Engineer: A tryptophan lies on a strand of our target, the NigD-like protein from Alistipes, and a 73-residue helical minibinder is modelled over it.

The target sequence is: MDIMKKFGLFLIAAIAVTAFTSCNDDDGGEPLRTLITTVRTLDGGDYYFQRDNGETLYPGNKSRVPGYKPDPDKTQRVIIWFTLQNGIADYDYNIDLYFVENIYTGTSEIVTDAARLEELGSAKTGFQSNTFNLTKEWLTFYALYPVSDNSKHTFTVIVNEVKDEGEKGDGGAEQSEAAETDYLQLELRHNPGGDTQGYTDGYYVSFDLTPLAERLEGKKGVVLHIETNKNGPQEIKLDLLQKK

The starting binder, our first reference, is: SSRKIILSLFSSPEEAVKSLQIILKNLKEDLKETKEKLKKEKSKKERKALKRKIKRLKGNIEFVKELIRAARQ

Backbone model:
């Protein structure tokens, strides 16, 4: 079988999460790479991946994951493991896909009703420092929480606009540094679905921020409010990453 | 080290090993297929490209084996 070299000039240095490769004496092969991306569906059950910076990766070889079938009616974030291949038209990169796995993909909303806050939950949630990533479309981080059946847990990122004039809201955007007009105040809501007795484990979670697009317009970033077990309430200030 | 960062992509050492074993299996299958392509390829240029791919695949396989060992410690 011939390996065809295609005419494609892409600058590769900006694509990789290079944490697991230190190879610079390149033998002409491509190191194994991993990313968190968004899977995008195409006609006929085909798909591609989009990086948070907007770059696209088409799996020209997906034969090693034949059982992966993304739902065309849902937005889904995934961990992928891959190597780069020769270029392909209409995509930034062509890849040989070795592994794909769904991660928690939540949404965001503006909440004006206290009953909705109760539905979304108020369970405490930890996080691993230096795992946060923020773009206009996605907020992603590594969450830590007691869990035995992860399918019972839901998480939601909200703008809290529940009307109760005193700072009575649950760590809402109205309380702390919220007077800063450059940063949108967000809360993490966690509903364990009754699953509160497990051991603490970690999972990547991602939140679709497109429902908040108008509120993010003109902002430098967000302040994410999380109620944690070990350190009480935390405020994580995150700047928006620039697109390519 | 970079191994700690990579292993943090998994919820537990058990899940890390399970997922890494799938990746390892897929890399080994690619290696096998690439070796079979090399046996049949007559073009000097394409044979050289296949040999480079084989060397990289062996390196990637060893890297994943190291991650599995780290996850089991």
């Amino acid at each position: 079988m011939d390996i065809m070299k295609k005419f494609g000039l892409f600058l590769i240095a900006a694509i990789a999460v290079t944490a697991f490769t230190s190879c610079n004496d390149d033998d002409g092969g491509e190191p194994l790479r991993t990313l968190i991306t968004t899977v995008r569906t195409l006609d006929g059950g085909d798909y591609y991946f989009q990086r948070d910076n907007g770059e696209t990766l088409y799996p020209g070889n997906k034969s090693r994951v034949p059982g992966y079938k993304p739902d065309p009616d849902k937005t889904q974030r995934v961990i992928i493991w891959f190597t780069l291949q020769n270029g392909i038209a209409d995509y930034d990169y062509n890849i040989d896909l070795y592994f794909v796995e769904n991660i928690y993909t939540g949404t965001s909303e503006i909440v004006t009703d206290a009953a909705r806050l109760e539905e979304l939950g108020s369970a405490k949630t930890g996080f691993q420092s230096n795992t946060f990533n923020l773009t206009k479309e996605w907020l992603t981080f590594y969450a830590l929480y007691p869990v035995s059946d992860n399918s019972k847990h839901t998480f939601t990122v909200i703008v809290n606009e529940v009307k109760d004039e005193g700072e009575k809201g649950d760590g809402g955007a109205e309380q702390s540094e919220a007077a800063e007009t450059d940063y949108l105040q967000l809360e993490l809501r966690h509903n364990p679905g009754g699953d509160t007795q497990g051991y603490t484990d970690g999972y990547y979670v991602s939140f679709d921020l497109t429902p908040l697009a108008e509120r993010l317009e003109g902002k430098k970033g967000v302040v994410l409010h999380i109620e944690t077990n070990k350190n009480g309430p935390q405020e994580i200030k995150l700047d928006l990453l620039q697109k390519k | 080290s970079s191994r700690k960062i990579i292993l943090s992509l998994f919820s537990s050492p058990e899940e890390a090993v399970k997922s890494l074993q799938i990746i390892l299996k897929n890399l080994k299958e690619d290696l096998k297929e690439t070796k079979e392509k090399l046996k049949k390829e007559k073009s000097k240029k394409e044979r050289k490209a296949l040999k480079r791919k084989i060397k990289r695949l062996k390196g990637n396989i060893e890297f994943v084996k190291e991650l599995i060992r780290a996850a089991r410690q």

Analyst: That tryptophan is target W81, covered by binder I6, F10, I23 and L67. Every structure and every effect on binding here is a computed prediction, not a measurement. Each variant is compared with the reference, the best design up to that point.

Engineer: Is binding lost with the binder mutations I6P and N60Y?

Analyst: Yes, predicted binding declines. In the reference, I6 in helix 1 rests on target W81, while N60 in helix 3 hydrogen-bonds to the backbone of target E30 and L32. The variant has no reliable placement. Proline may disrupt the helix and tyrosine may be too bulky, but this pair cannot separate the two effects.

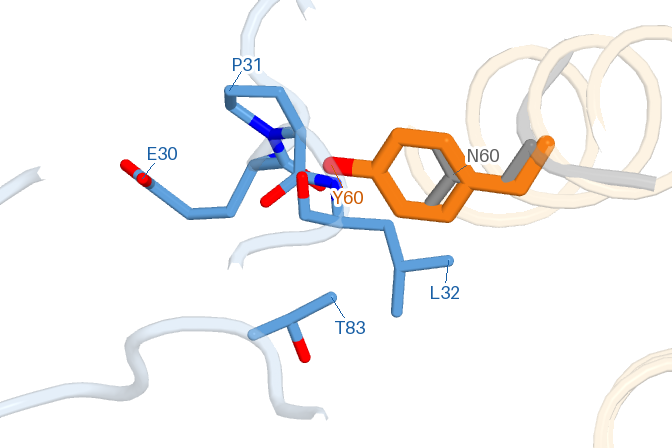
N60Y laid onto the reference pose near target E30, P31, L32 and T83, with the old side chain gray, the new one orange and target residues blue. Here and below, any dashes link polar atoms that lie close in one sampled model; a bond that most other predictions lack is treated as absent in the text.

Engineer: Categorise E33H with E46R: affinity-enhancing, affinity-reducing or affinity-neutral.

Analyst: Affinity-reducing, by prediction. Binder E33 in helix 2 forms a salt bridge with target R64, whereas E46 in helix 3 has no lasting partner. Losing that charge pair is a plausible cause, though the mutations come together and the new pose is uncertain.

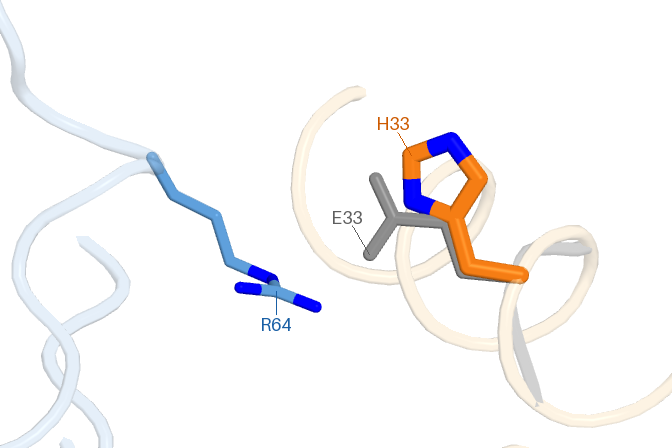
E33H laid onto the reference pose beside target R64.

Engineer: True or false: R56D makes this a weaker binder.

Analyst: True, it is predicted to become weaker. R56 in helix 3 lies along the target loop at G29 and E30. Aspartate is shorter and brings negative charge to an acidic stretch, which might cost something in this reference, but there is no dependable pose to confirm it.

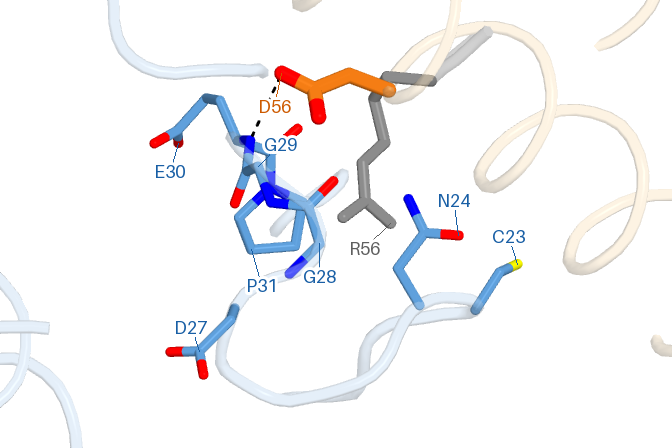
R56D beside target D27, G29 and E30.

Engineer: Can I order I6M without worrying about losing binding?

Analyst: Yes, binding is expected to hold steady. Methionine keeps the contact with target W81 and also reaches T34. The pose shifts, and binder S19 gains a hydrogen bond to target E101. The added contacts bring no clear advantage, so the reference stays.

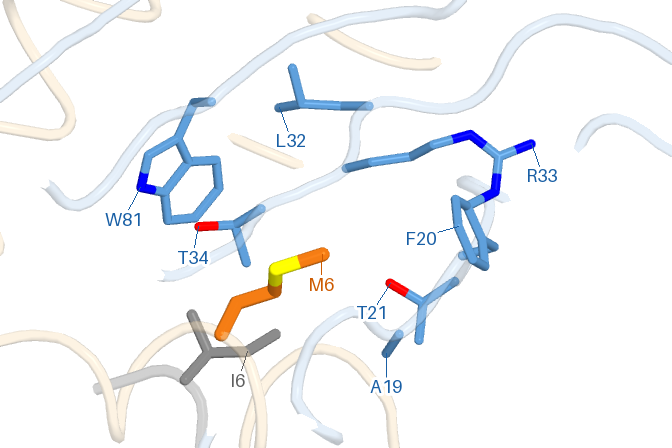
I6M near target T34 and W81.

Engineer: Is N60H predicted to improve on the reference?

Analyst: No, it is a predicted step backward. Binder N60 sits against target L32 and bonds to the loop backbone, while the histidine variant cannot be placed with confidence. Histidine can form hydrogen bonds too, but its ring probably cannot match the small amide's geometry.

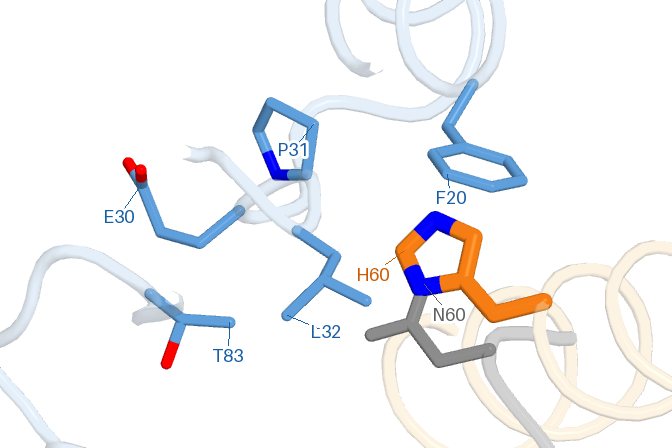
N60H near target E30, P31 and L32.

Engineer: Would E46D hurt the binder's grip on the target?

Analyst: No, modelled binding holds steady. Neither acidic side chain makes a persistent target contact, so shortening it seems to matter little. Elsewhere, binder L9 picks up target I79. The mutation is not carried forward.

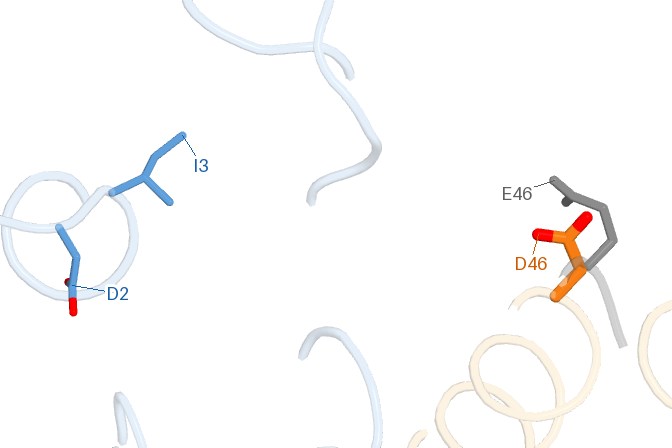
E46D with target D2 and I3.

Engineer: Is binding lost with D30G?

Analyst: No, it is preserved in the prediction. D30 in helix 2 makes a salt bridge to target R64 and a hydrogen bond to Y98, and glycine only grazes them. Binder N60 also loses its bond to target E30. Relief of repulsion from target D96 may compensate, as may new contacts from binder N26 and L27 to target R64 and L32, respectively. The reference keeps D30.

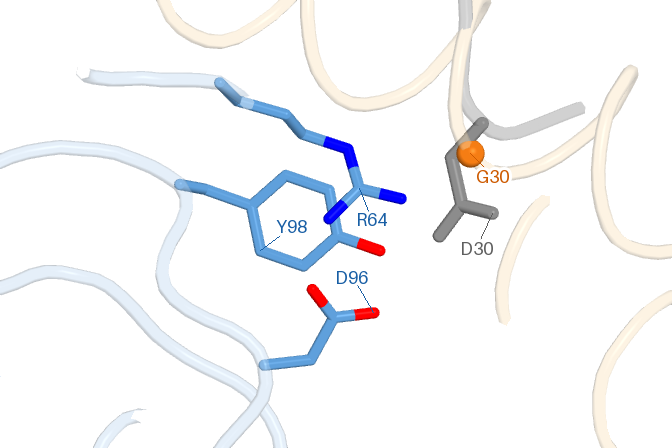
D30G among target R64, D96 and Y98.

Engineer: How would you categorise L9F with I22V?

Analyst: As affinity-reducing in the model. L9 in helix 1 nestles against target T34 and Y204, and I22 in helix 2 against target F99. The variant finds no convincing pose. Phenylalanine could crowd the first site or valine fall short of the second, and neither is isolated.

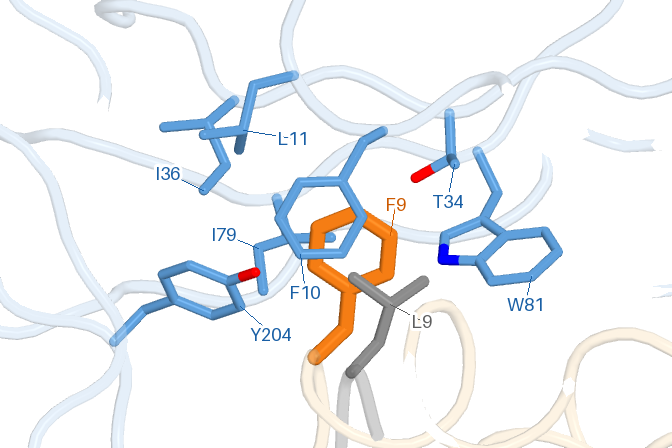
L9F among target T34, I79, W81 and Y204.

Engineer: True or false: F63L weakens binding.

Analyst: True, computed binding weakens. F63 in helix 3 leans on target F20, and with leucine the binder's placement becomes uncertain. The smaller side chain may be a poor substitute for contact between two aromatic rings. The starting design remains the reference.

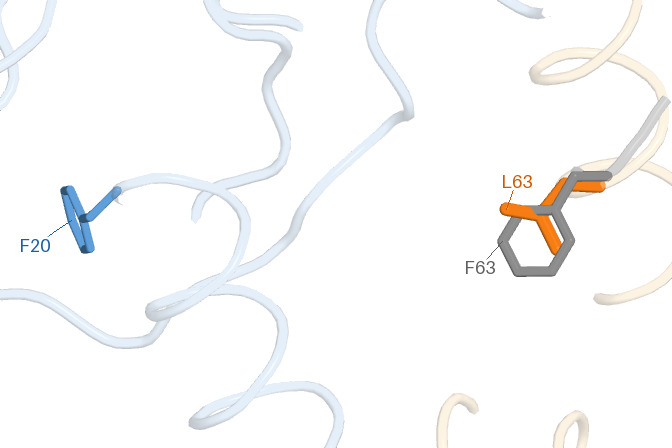
F63L beside target F20.

Engineer: Can I order S11P without risking binding?

Analyst: Yes, binding is predicted to improve greatly, and this variant becomes the reference. S11, in the loop after helix 1, touches target Y203, while proline meets G202 in a shifted pose. Binder L9 moves from target Y204 to W81, binder N26 gains packing against target Y98, and binder I6 and L67 leave W81. These exchanges don't explain so large a gain. Proline restricts the backbone, so it may hold the loop in a shape that suits the target strand.

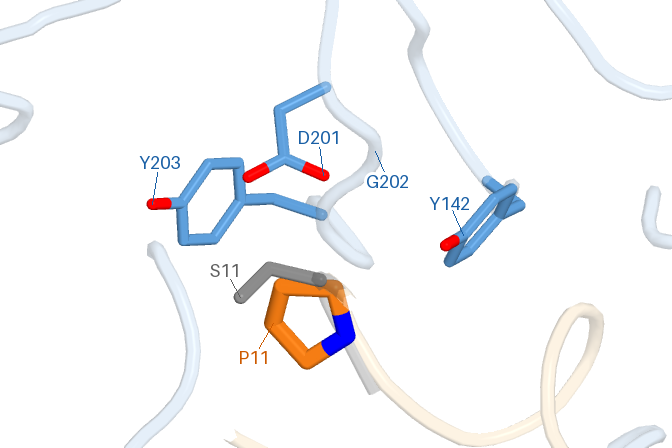
S11P near target Y142, G202 and Y203.

Engineer: Is L20W an improvement on that reference?

Analyst: No, the prediction is a large step backward. L20 in helix 2 only brushes target W81, and no trustworthy pose emerges with tryptophan. A light contact need not mean spare room: the large ring may crowd the interface or the binder's own helices.

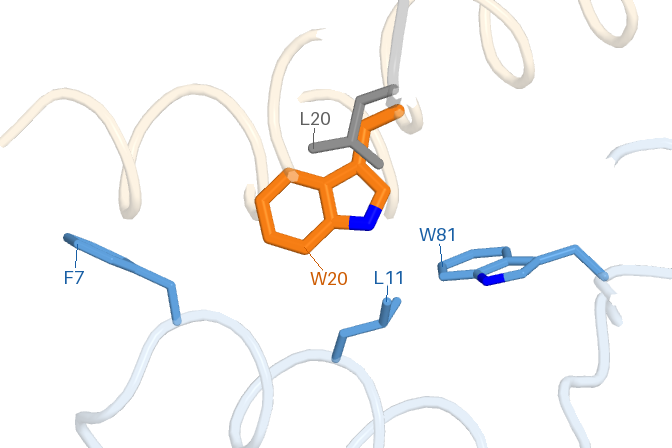
L20W near target F7, L11 and W81.

Engineer: Would R56N with N60Y hurt the grip?

Analyst: Yes, it would sharply weaken predicted binding. In this reference, binder R56 forms a salt bridge with target D27 and lies against G29 and E30. Asparagine retains only G29. At binder position 60, tyrosine trades a backbone hydrogen bond with target L32 for one with E30, and touches P31, L32 and T83. The binder shifts and its L9 leaves target W81, so accommodating the ring may disturb the wider fit.

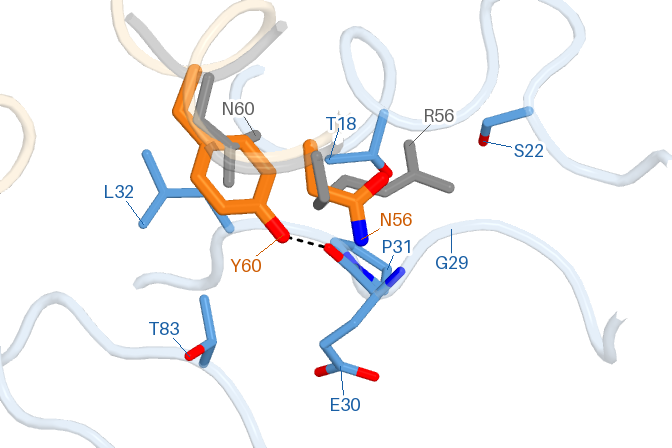
N60Y and R56N near target G29, E30, P31, L32 and T83.

Engineer: Is binding lost with N60Y alone?

Analyst: Yes, computed binding declines steeply. Where asparagine bonds to the backbone of target L32, tyrosine leaves no reliable pose, so it does harm without R56N. Together with the histidine result, this suggests the target loop needs a compact polar partner.

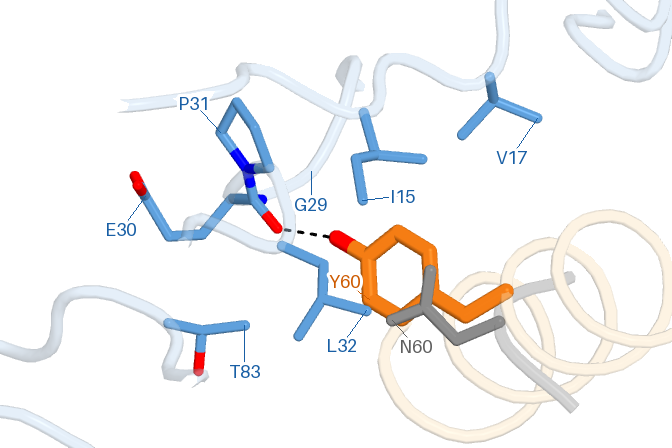
N60Y beside target E30, P31, L32 and T83.

Engineer: Categorise I22L: enhancing, reducing or neutral for affinity.

Analyst: Strongly affinity-reducing, by prediction. Both side chains touch target F99, but the pose shifts. Binder I6 and L9 regain target W81 and Y204, respectively, and binder S8 adds a backbone hydrogen bond to target Y142. The contacts don't account for the drop. Isoleucine's particular shape may help seat helix 2.

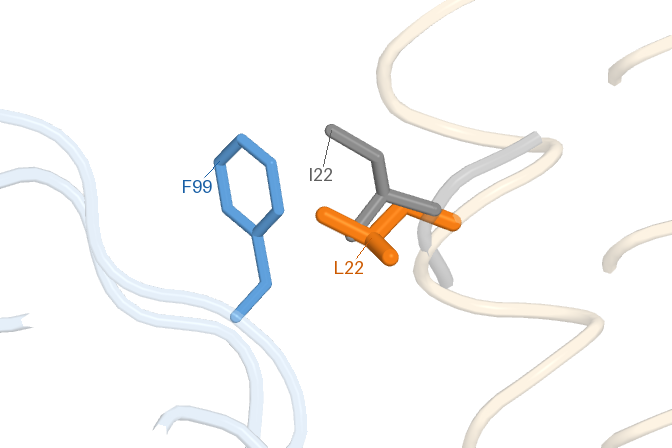
I22L against target F99.

Engineer: True or false: R3W with R56D makes a weaker binder.

Analyst: False, it is predicted to bind more strongly, and it becomes the reference. Position 3 in helix 1 has no consistent target contact with either residue. D56 gives up the salt bridge to target D27, stays against G29 and E30, and hydrogen-bonds to the E30 backbone. As the pose shifts, binder I6, L9 and N60 gain target W81, Y204 and P31, respectively. R56D alone is unfavorable in the starting design, so its effect may depend on binder P11 or W3, and neither new mutation can take sole credit.

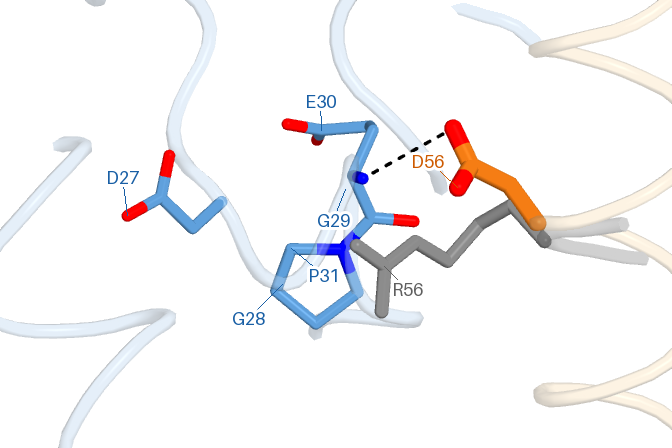
R56D alongside target D27, G29, E30 and P31.

Engineer: Can I order S12N without losing binding?

Analyst: Yes, binding is expected to stay level. S12, in the binder's first loop, scarcely reaches target D201, whereas asparagine hydrogen-bonds to it. Such a bond may do little more than replace bonds to water. The reference is unchanged.

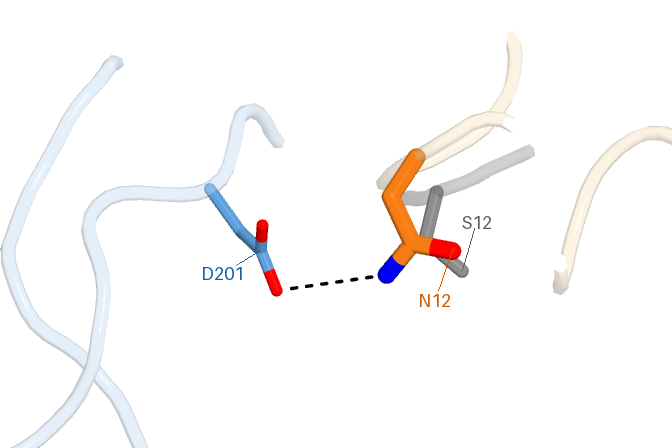
S12N beside target D201.

Engineer: Is S12N with F63Y predicted to be an improvement?

Analyst: No, it comes out roughly equal. N12 again bonds to target D201. Binder F63 rests on target F7 in this reference, while tyrosine holds no steady contact. Since S12N alone is neutral, tyrosine appears tolerated and that contact dispensable. Leucine's poorer showing could therefore reflect a need for a ring within the binder itself. Neither mutation is kept.

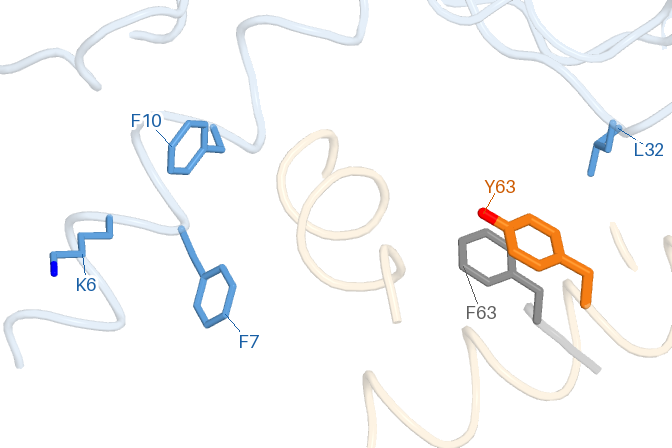
F63Y near target K6, F7, F10 and L32.

Engineer: Which design is best overall?

Analyst: The one carrying R3W, S11P and R56D. It has a confidently modelled interface and is predicted to bind far better than the start.

Its sequence is: SSWKIILSLFPSPEEAVKSLQIILKNLKEDLKETKEKLKKEKSKKERKALKRKIKDLKGNIEFVKELIRAARQ

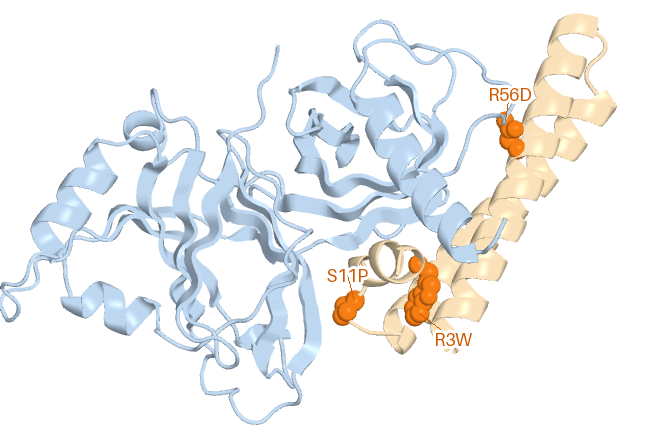
The whole final complex, with the target pale blue, the binder pale orange and the side chains from R3W, S11P and R56D as orange spheres.

Engineer: What does this target want from a binder?

Analyst: The predictions favor hydrophobic cover for its strands: binder I6, F10, I23 and L67 on target W81, binder L9 against target T34, I79 and Y204, and helix 2 across target Y98 and F99. They strongly favor proline at binder position 11, beside target G202 and Y203, and isoleucine over leucine at binder position 22.

Around that patch, they favor polar groups that reach the target's backbone. Binder N60 bonds to target E30 and L32, and binder N26 to target R64 and Y98. Binder D56 bonds to target E30, but is favored only in company with P11 and W3. Binder E33 and D30 pair with target R64, though D30 appears replaceable, and binder K53 pairs with target D96.

On the binder, the predictions argue against histidine or tyrosine at 60, tryptophan at 20 and leucine in place of an aromatic ring at 63. I6P, E33H, L9F and I22V are suspect, but only from paired mutations. Extra contacts alone do not reliably raise predicted binding, and the favored design combines a restrained loop with side chains sized to their sites.